# Side-chain preferences at the interface of a nanobody and an HTH cro/C1-type protein

The target is an HTH cro/C1-type domain-containing protein, and the sequence used here may represent a single domain of it.

Target sequence: MVRVPLTAEELERGQRLGELLRSARGDMSMVTVAFDAGISVETLRKIETGRIATPAFFTIAAVARVLDLSLDDVAAVVTFGPVSTS

Starting nanobody (VHH) sequence: EVQLVESGGGLVQPGGSLRLSCAASGFSVYFIKMSWVRQAPGKGLEWIGRIGILGEIIYNPSLESLVTISRDNSKNTLYLQMNSLRAEDTATYYCARAANTATDPGNIADLVVWGQGTTVTVSS

Predicted starting complex, target first:
Amino acid sequence: MVRVPLTAEELERGQRLGELLRSARGDMSMVTVAFDAGISVETLRKIETGRIATPAFFTIAAVARVLDLSLDDVAAVVTFGPVSTS
Amino acid sequence: EVQLVESGGGLVQPGGSLRLSCAASGFSVYFIKMSWVRQAPGKGLEWIGRIGILGEIIYNPSLESLVTISRDNSKNTLYLQMNSLRAEDTATYYCARAANTATDPGNIADLVVWGQGTTVTVSS
């Protein structure tokens, strides 16, 4: 199957997802999180940096569980994003 | 490595204003639940407010008229603006990161990473 190019919004949602997961991980080891989530470190890295913008649902759920993030919070951040303040 | 460093404290006259900063490293202040907490000399910890994962802000109702919480993603910094300061606002002010599972914004027990604090003294 040939992949359809991602829209700007899909890419931006992937970037928000990646930033959320990276921030929630904090000082936890990327190797440990990837192992506990059942994915490779390289896959986790690509998700955190937005290089995989639309990860499979089960992948997102596994990582969120390891990081103690609710799926409702993940969905809210991906869909709406935080409001910037200064 | 996850760190928080507060700054901006000092001596201020009653009725004055002061803005405290909390510089974060090792994570983005965006998408993380963060709180301001203070401790007056000889007293317990008092929750001031929390900024949530979407940027929503919940204040301690007793302090809401005196404080404003904000953040700046470009500087990875959380702020506490304080106005109309009184002697009873003399305290050490801390910023802290809440656990990812935190739900009750006033719950100090869910704060897992603390800064060193910055001291504010309100005196004539």
């Amino acid at each position: 199957m040939v992949r359809v190019p991602l829209t700007a919004e899909e890419l931006e949602r992937g970037q928000r997802l990646g930033e959320l997961l990276r921030s929630a991980r904090g000082d936890m080891s990327m190797v440990t999180v990837a192992f506990d989530a059942g994915i490779s470190v390289e896959t986790l890295r690509k998700i955190e940096t937005g290089r995989i913008a639309t990860p499979a649902f089960f992948t997102i759920a596994a990582v969120a569980r390891v990081l103690d993030l609710s799926l409702d919070d993940v969905a809210a951040v991906v869909t709406f994003g935080p409001v910037s303040t200064s | 490595e996850v760190q928080l460093v507060e700054s901006g404290g000092g001596l201020v006259q009653p009725g004055g204003s002061l803005r405290l900063s909390c510089a974060a490293s090792g994570f983005s202040v965006y998408f993380i639940k963060m709180s301001w907490v203070r401790q007056a000399p000889g007293k317990g910890l008092e929750w001031i407010g929390r900024i949530g994962i979407l940027g929503e802000i919940i204040y301690n109702p007793s302090l809401e008229s005196l404080v404003t919480i904000s953040r700046d993603n470009s500087k990875n910094t959380l702020y506490l603006q304080m106005n109309s300061l009184r002697a009873e606002d003399t305290a050490t002010y801390y910023c802290a990161r809440a656990a990812n599972t935190a739900t009750d914004p006033g719950n100090i027990a869910d704060l897992v990473v603390w800064g060193q604090g910055t001291t504010v003294t309100v005196s004539s």

The site on the target combines helical residues (R16, E19, L20, S23, A24, L67, D73, A76 and V77) with loop residues around G26 and D27, at D68 and L69, and in the C-terminal stretch around P82. Numbering is sequential along each chain and follows no antibody scheme. All structures and binding effects described here are computed, and none has been measured experimentally.

In the starting model, the nanobody's CDR1 lies along the target helix bearing S23 and extends to P82. CDR2 meets the helix bearing D73 and V77, while CDR3 reaches A24 and the segment from L67 to L69. Each mutant is compared with the parent sequence, meaning the best design at that point. All edits are in the nanobody.

## CDR3 at target S23, A24 and the D68 loop

The R97->M mutant is predicted to bind worse than the parent sequence and is set aside. Nanobody R97 donates hydrogen bonds to the backbone of target S23 and A24, where the helix ends. Carbonyl groups at a helix end are natural partners for arginine, and the methionine side chain has no donor to offer them. The mutant cannot be placed reliably on the target, so this explanation is inferred from the parent structure alone.

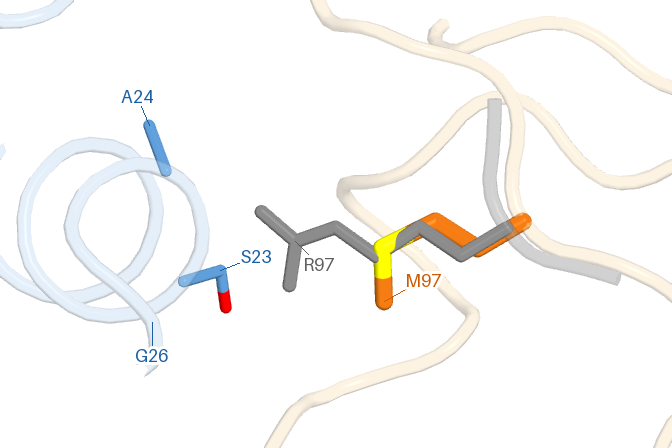
The R97->M edit beside target S23, A24 and G26, with the old side chain in gray, the new one in orange and target residues in blue. Only one of the repeated predictions is pictured each time, with dashes for its possible hydrogen bonds; a bond that most other predictions lack is treated as absent in the text.

With T101->R, predicted binding is stronger. Nanobody T101 simply rests against target D68, whereas arginine keeps that contact, adds a salt bridge to the aspartate and reaches target S70. Fuller engagement of this loop may account for the gain, although the comparison does not show that the charge itself is needed. R101 enters the parent sequence.

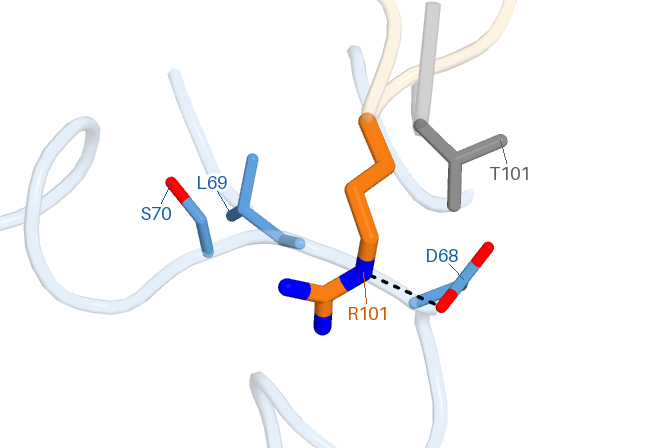
The T101->R edit with target D68, L69 and S70.

The double edit G55->N/N100->Y is predicted to be highly damaging and is not kept. Nanobody G55 has no consistent partner, but N100 hydrogen-bonds to the backbone of target A24 and L67 while fitting against A24 and L69. No dependable model of the mutant complex emerges. A tyrosine ring is plausibly too large for the space that asparagine occupies, though a contribution from the loss of glycine cannot be excluded.

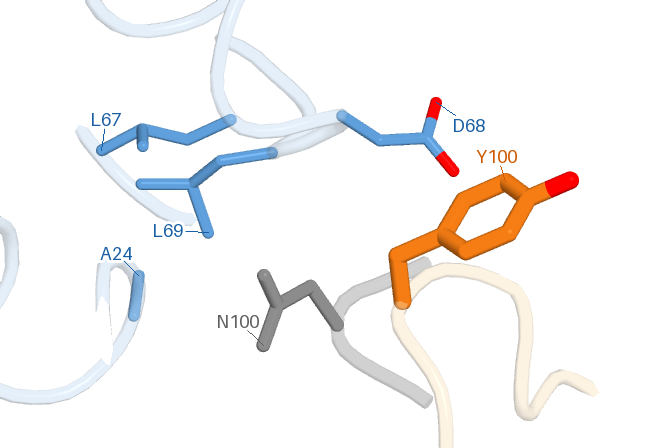
The N100->Y edit, with the mutant overlaid on the parent's pose, near target A24, L67, D68 and L69.

## CDR1 and neighboring loops around the S23 helix

The S28->L/Y30->F mutant is expected to be a much stronger binder. Nanobody position 28 retains its main-chain hydrogen bond to target S23, and leucine adds packing against target E19, probably along the nonpolar part of the glutamate. At position 30, phenylalanine contacts target P82 as tyrosine does. Elsewhere, nanobody R101 gains a backbone-to-backbone hydrogen bond with target D68. Extra buried surface is a reasonable explanation, but the benefit cannot be assigned to either edit alone. Both are carried forward.

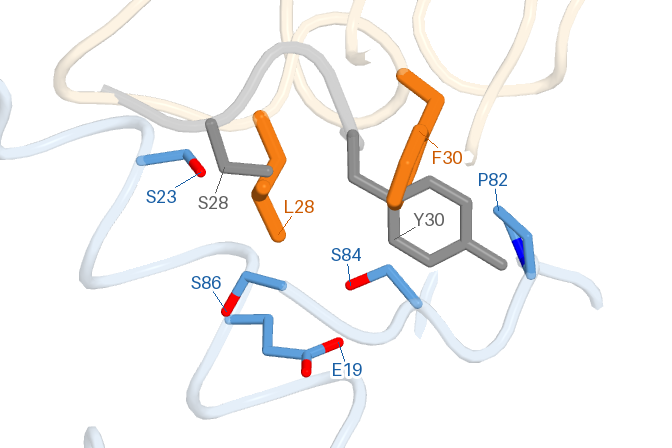
The S28->L/Y30->F edits with target E19, S23, P82, S84 and S86.

Predicted binding is much weaker with N100->K, and the parent sequence keeps asparagine. Its short, neutral amide links the backbones of target A24 and L67. Lysine is longer and charged, and it probably cannot occupy the same space with suitable hydrogen-bond geometry. Its own contacts are unknown because the mutant's position on the target is uncertain.

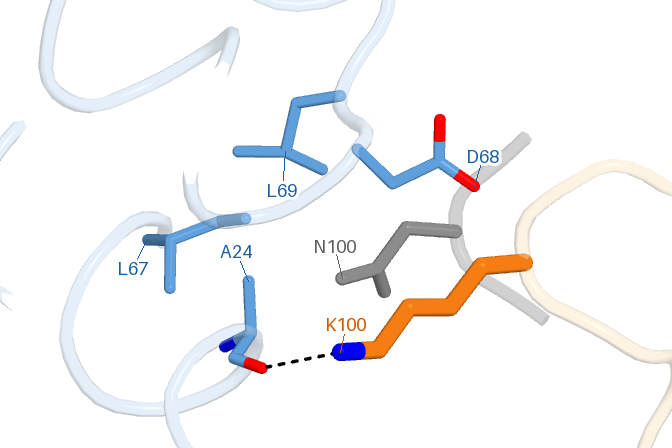
The N100->K edit among target A24, L67, D68 and L69.

The F27->T/I32->S mutant is predicted to bind much worse and is discarded. In the parent sequence, nanobody F27 and I32 both press against target S23. The smaller polar replacements hydrogen-bond to that serine instead, with T27 also bonding to its backbone, while nanobody R97 loses its bond to the backbone of target A24. The new hydrogen bonds apparently do not repay the lost packing, perhaps because these hydroxyl groups are equally well satisfied by water. The larger hydrophobic residues may also support CDR1 and help position R97.

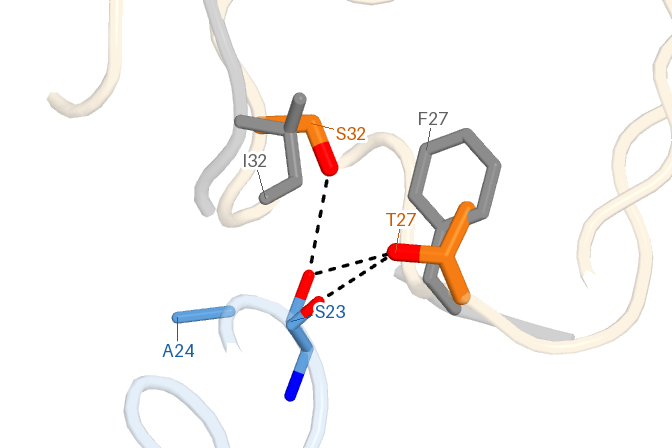
The F27->T/I32->S edits next to target S23 and A24.

For I53->V/R97->M, predicted binding is much weaker, and neither edit is retained. Nanobody I53 touches target D73 and V77, but the shorter valine reaches only V77. Methionine at position 97 merely grazes target S23, in place of the arginine's hydrogen bonds to the S23 and A24 backbone. R97->M alone is already unfavorable in the starting sequence. The larger penalty here may reflect reduced CDR2 packing, although the two comparisons use different parents.

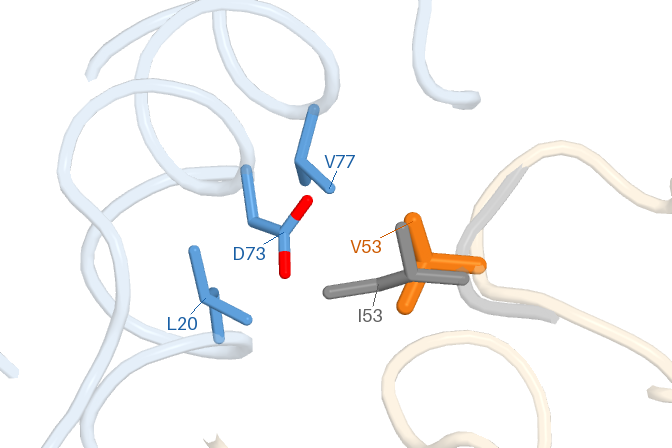
The I53->V edit facing target L20, D73 and V77.

Combining F27->W/R97->E is predicted to be severely damaging, so the parent sequence stands. The original residues supply packing against target S23 and hydrogen bonds to the S23 and A24 backbone, and the mutant yields no trustworthy arrangement for comparison. Glutamate would bring negative charge toward carbonyl oxygens to which it cannot donate, and tryptophan may crowd the space that phenylalanine fills. Either or both could be responsible.

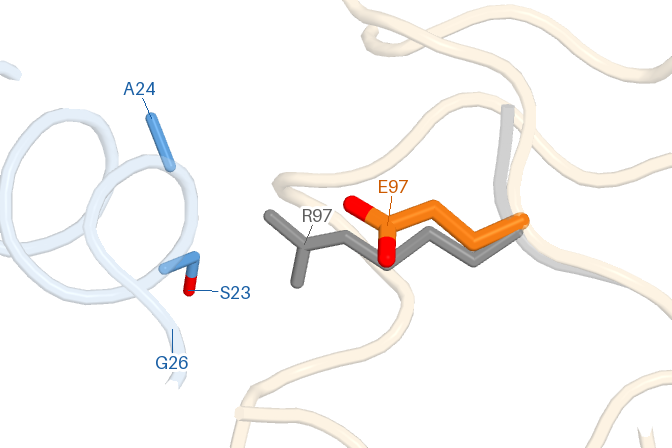
The R97->E edit, with the mutant overlaid on the parent's pose, beside target S23, A24 and G26.

## Contacts near target P82 and the D68 loop

The F30->P edit is predicted to be advantageous. Both phenylalanine and proline lie against target P82, so the contacts do not explain the improvement. Proline restricts backbone rotation and may hold CDR1 closer to its bound shape, lowering the cost of ordering the loop. An aromatic ring is evidently not required at this position in the models. P30 joins the parent sequence.

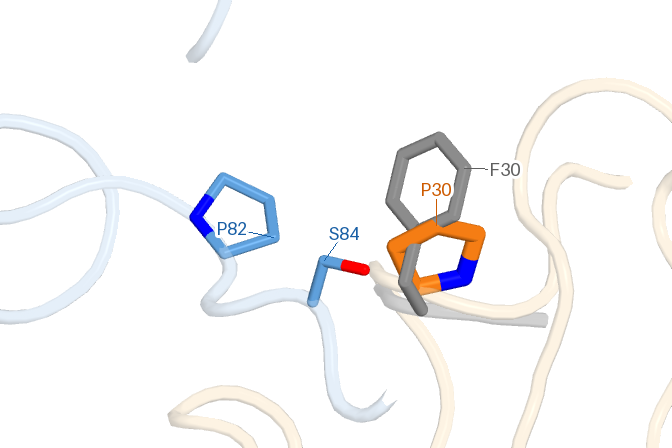
The F30->P edit with target P82 and S84.

The pair G55->D/R101->K is predicted to be tolerated, with binding about unchanged. Nanobody G55 only brushes target V83 and T85, and aspartate finds no stable partner. Lysine at position 101 gives up the salt bridge to target D68 but preserves the packing and the main-chain hydrogen bond. Unless the edits offset each other, the salt bridge seems to add little in this background. With no gain, the parent sequence is retained.

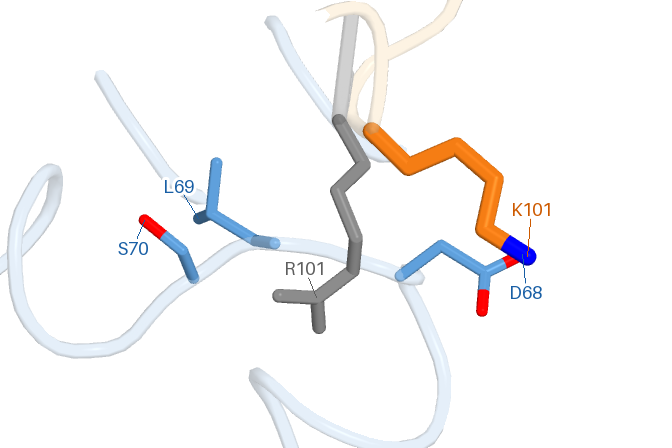
The R101->K edit near target D68, L69 and S70.

The N100->Q mutant is expected to be a weaker binder and is not adopted. Glutamine still fits against target A24 and L69 and bonds to the A24 backbone, but the hydrogen bond to target L67 disappears. Neighboring nanobody R101 also loses its main-chain bond to target D68. Because the amide group is the same, the likely cause is the extra methylene, which may shift CDR3 out of alignment with the target loop.

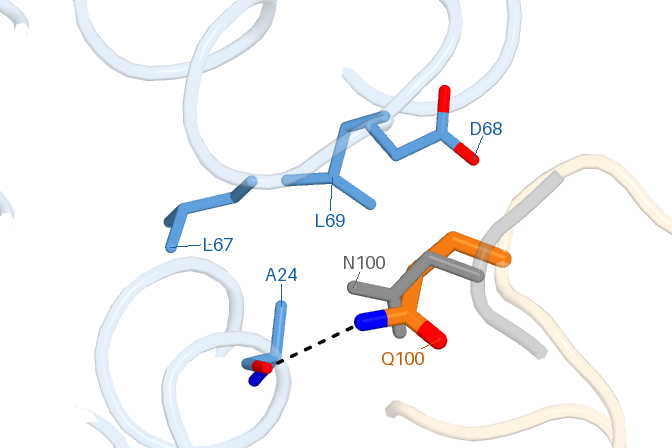
The N100->Q edit with target A24, L67, D68 and L69.

With R101->S, predicted binding is essentially the same. Serine loses both the salt bridge and the packing against target D68, leaving the backbone-to-backbone hydrogen bond. This single edit suggests that the arginine side chain is dispensable once that bond is present. The earlier advantage of arginine over threonine arises in a parent lacking the bond, which may explain the difference. R101 stays in the parent sequence.

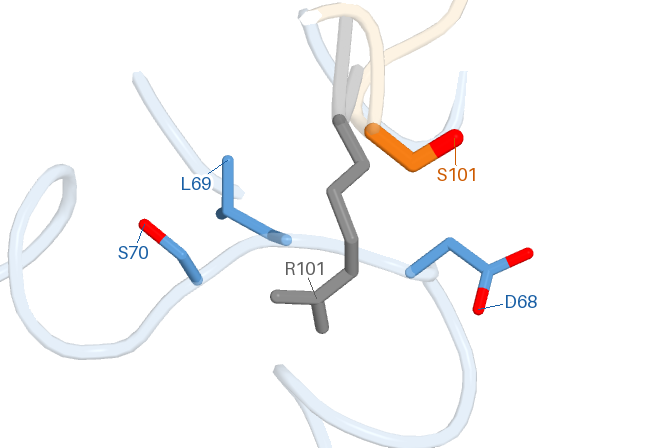
The R101->S edit beside target D68, L69 and S70.

The R101->H mutant is predicted to bind about as well as the parent sequence and does not replace it. Histidine maintains the packing and main-chain bond with target D68, and it forms a side-chain hydrogen bond where arginine forms a salt bridge. Side chains of quite different size and charge thus perform alike here, consistent with their shared backbone contact being the important feature.

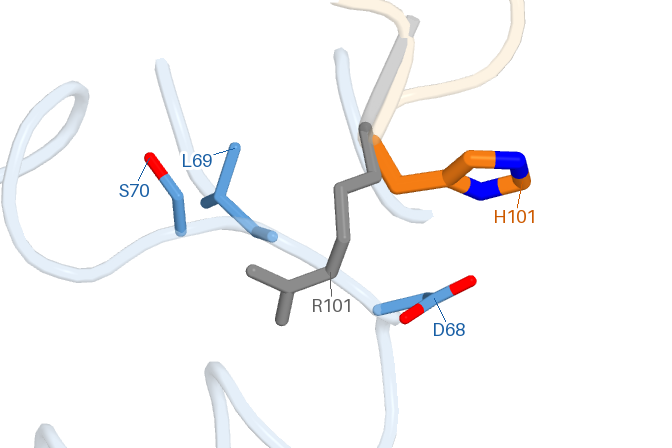
The R101->H edit alongside target D68, L69 and S70.

The N100->I edit is predicted to be damaging and is dropped. Isoleucine makes close contact with target A24, D68 and L69, but its side chain cannot reproduce the hydrogen bonds to the A24 and L67 backbone. The effects spread across the interface: nanobody K33 loses its salt bridge to target D73, and nanobody R101 loses its main-chain bond to target D68, while nanobody S70 gains a contact with target T85. Nonpolar packing appears to be an inadequate substitute for the directional bonds of asparagine.

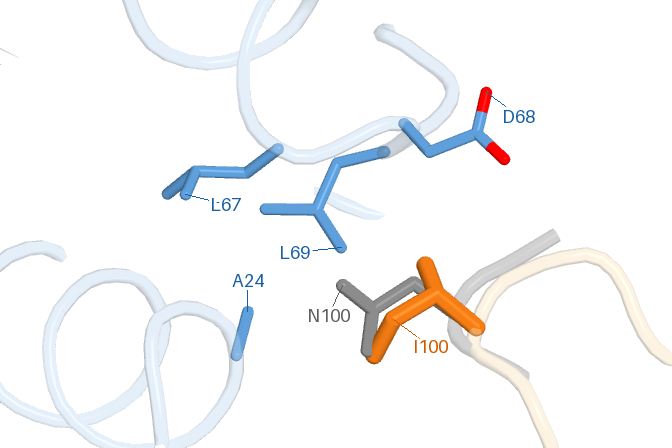
The N100->I edit among target A24, L67, D68 and L69.

The F31->Q mutant is expected to be a far weaker binder, so phenylalanine is kept. Nanobody F31 sits among target R16, E19, L20, V77 and P82, where two helices and the C-terminal stretch come together. Glutamine touches only E19 and L20. A flexible polar side chain probably cannot fill this largely nonpolar recess as a broad aromatic ring does.

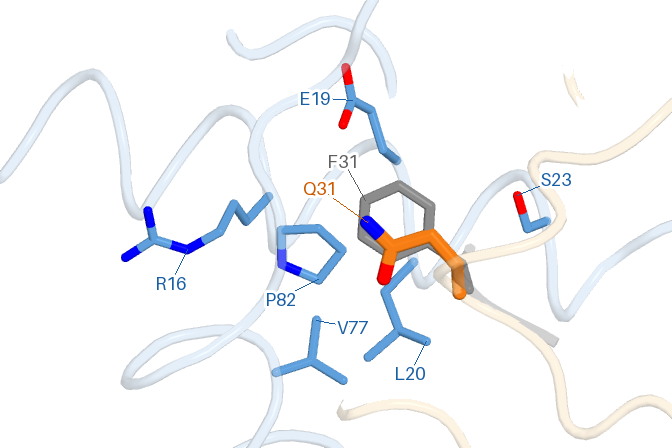
The F31->Q edit surrounded by target R16, E19, L20, S23, V77 and P82.

With N100->R, the nanobody is predicted to bind much worse, and the parent sequence is unchanged. The edit removes the amide that bonds to the backbone of target A24 and L67, and the resulting complex is too uncertain for new contacts to be assigned. Excess size is a likely cause. Mutants carrying arginine, lysine or tyrosine here (the last with a second edit) suffer larger penalties than those carrying glutamine or isoleucine.

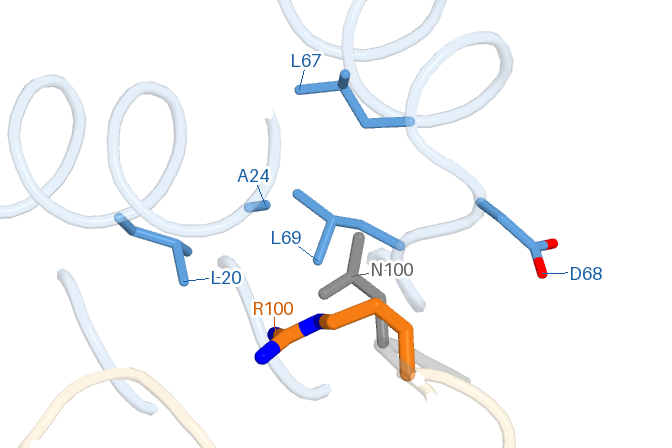
The N100->R edit with target L20, A24, L67, D68 and L69.

## The interface as a whole

The best design of the series carries S28->L/Y30->P/T101->R relative to the start. Its predicted binding is much stronger than that of the starting nanobody, and its interface is modelled with confidence.

Final nanobody sequence: EVQLVESGGGLVQPGGSLRLSCAASGFLVPFIKMSWVRQAPGKGLEWIGRIGILGEIIYNPSLESLVTISRDNSKNTLYLQMNSLRAEDTATYYCARAANRATDPGNIADLVVWGQGTTVTVSS

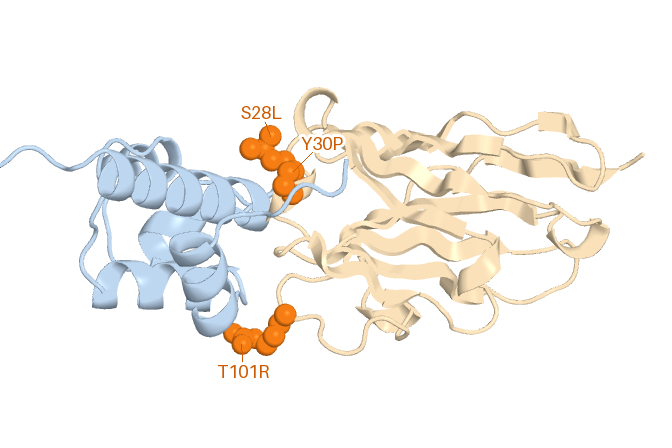
The complete final complex, with the target in pale blue, the nanobody in pale orange and side chains that differ from the start as orange spheres.

The predictions favor a binder that places an aromatic ring at position 31, between target L20, V77 and P82, and that satisfies exposed target backbone with well-placed donors. Arginine suits position 97, facing target S23 and A24, and asparagine outperforms every alternative tried at position 100, between target A24 and L67. Hydrophobic F27, I32 and I53 also appear worth keeping in the nanobody, although that evidence comes from paired edits. The salt bridge from nanobody K33 to target D73 is present in the final model but is not tested directly.

Around this core, the models favor proline at nanobody position 30 and leucine at position 28, the latter assessed only alongside another edit. Position 101 accepts arginine, histidine, serine and apparently lysine, each with its backbone bonded to target D68. The predictions argue against longer, charged or nonpolar residues at position 100, loss of the donor at position 97, and the exchange of hydrophobic packing at positions 27, 31 and 32 for polar side chains, even where these form new hydrogen bonds.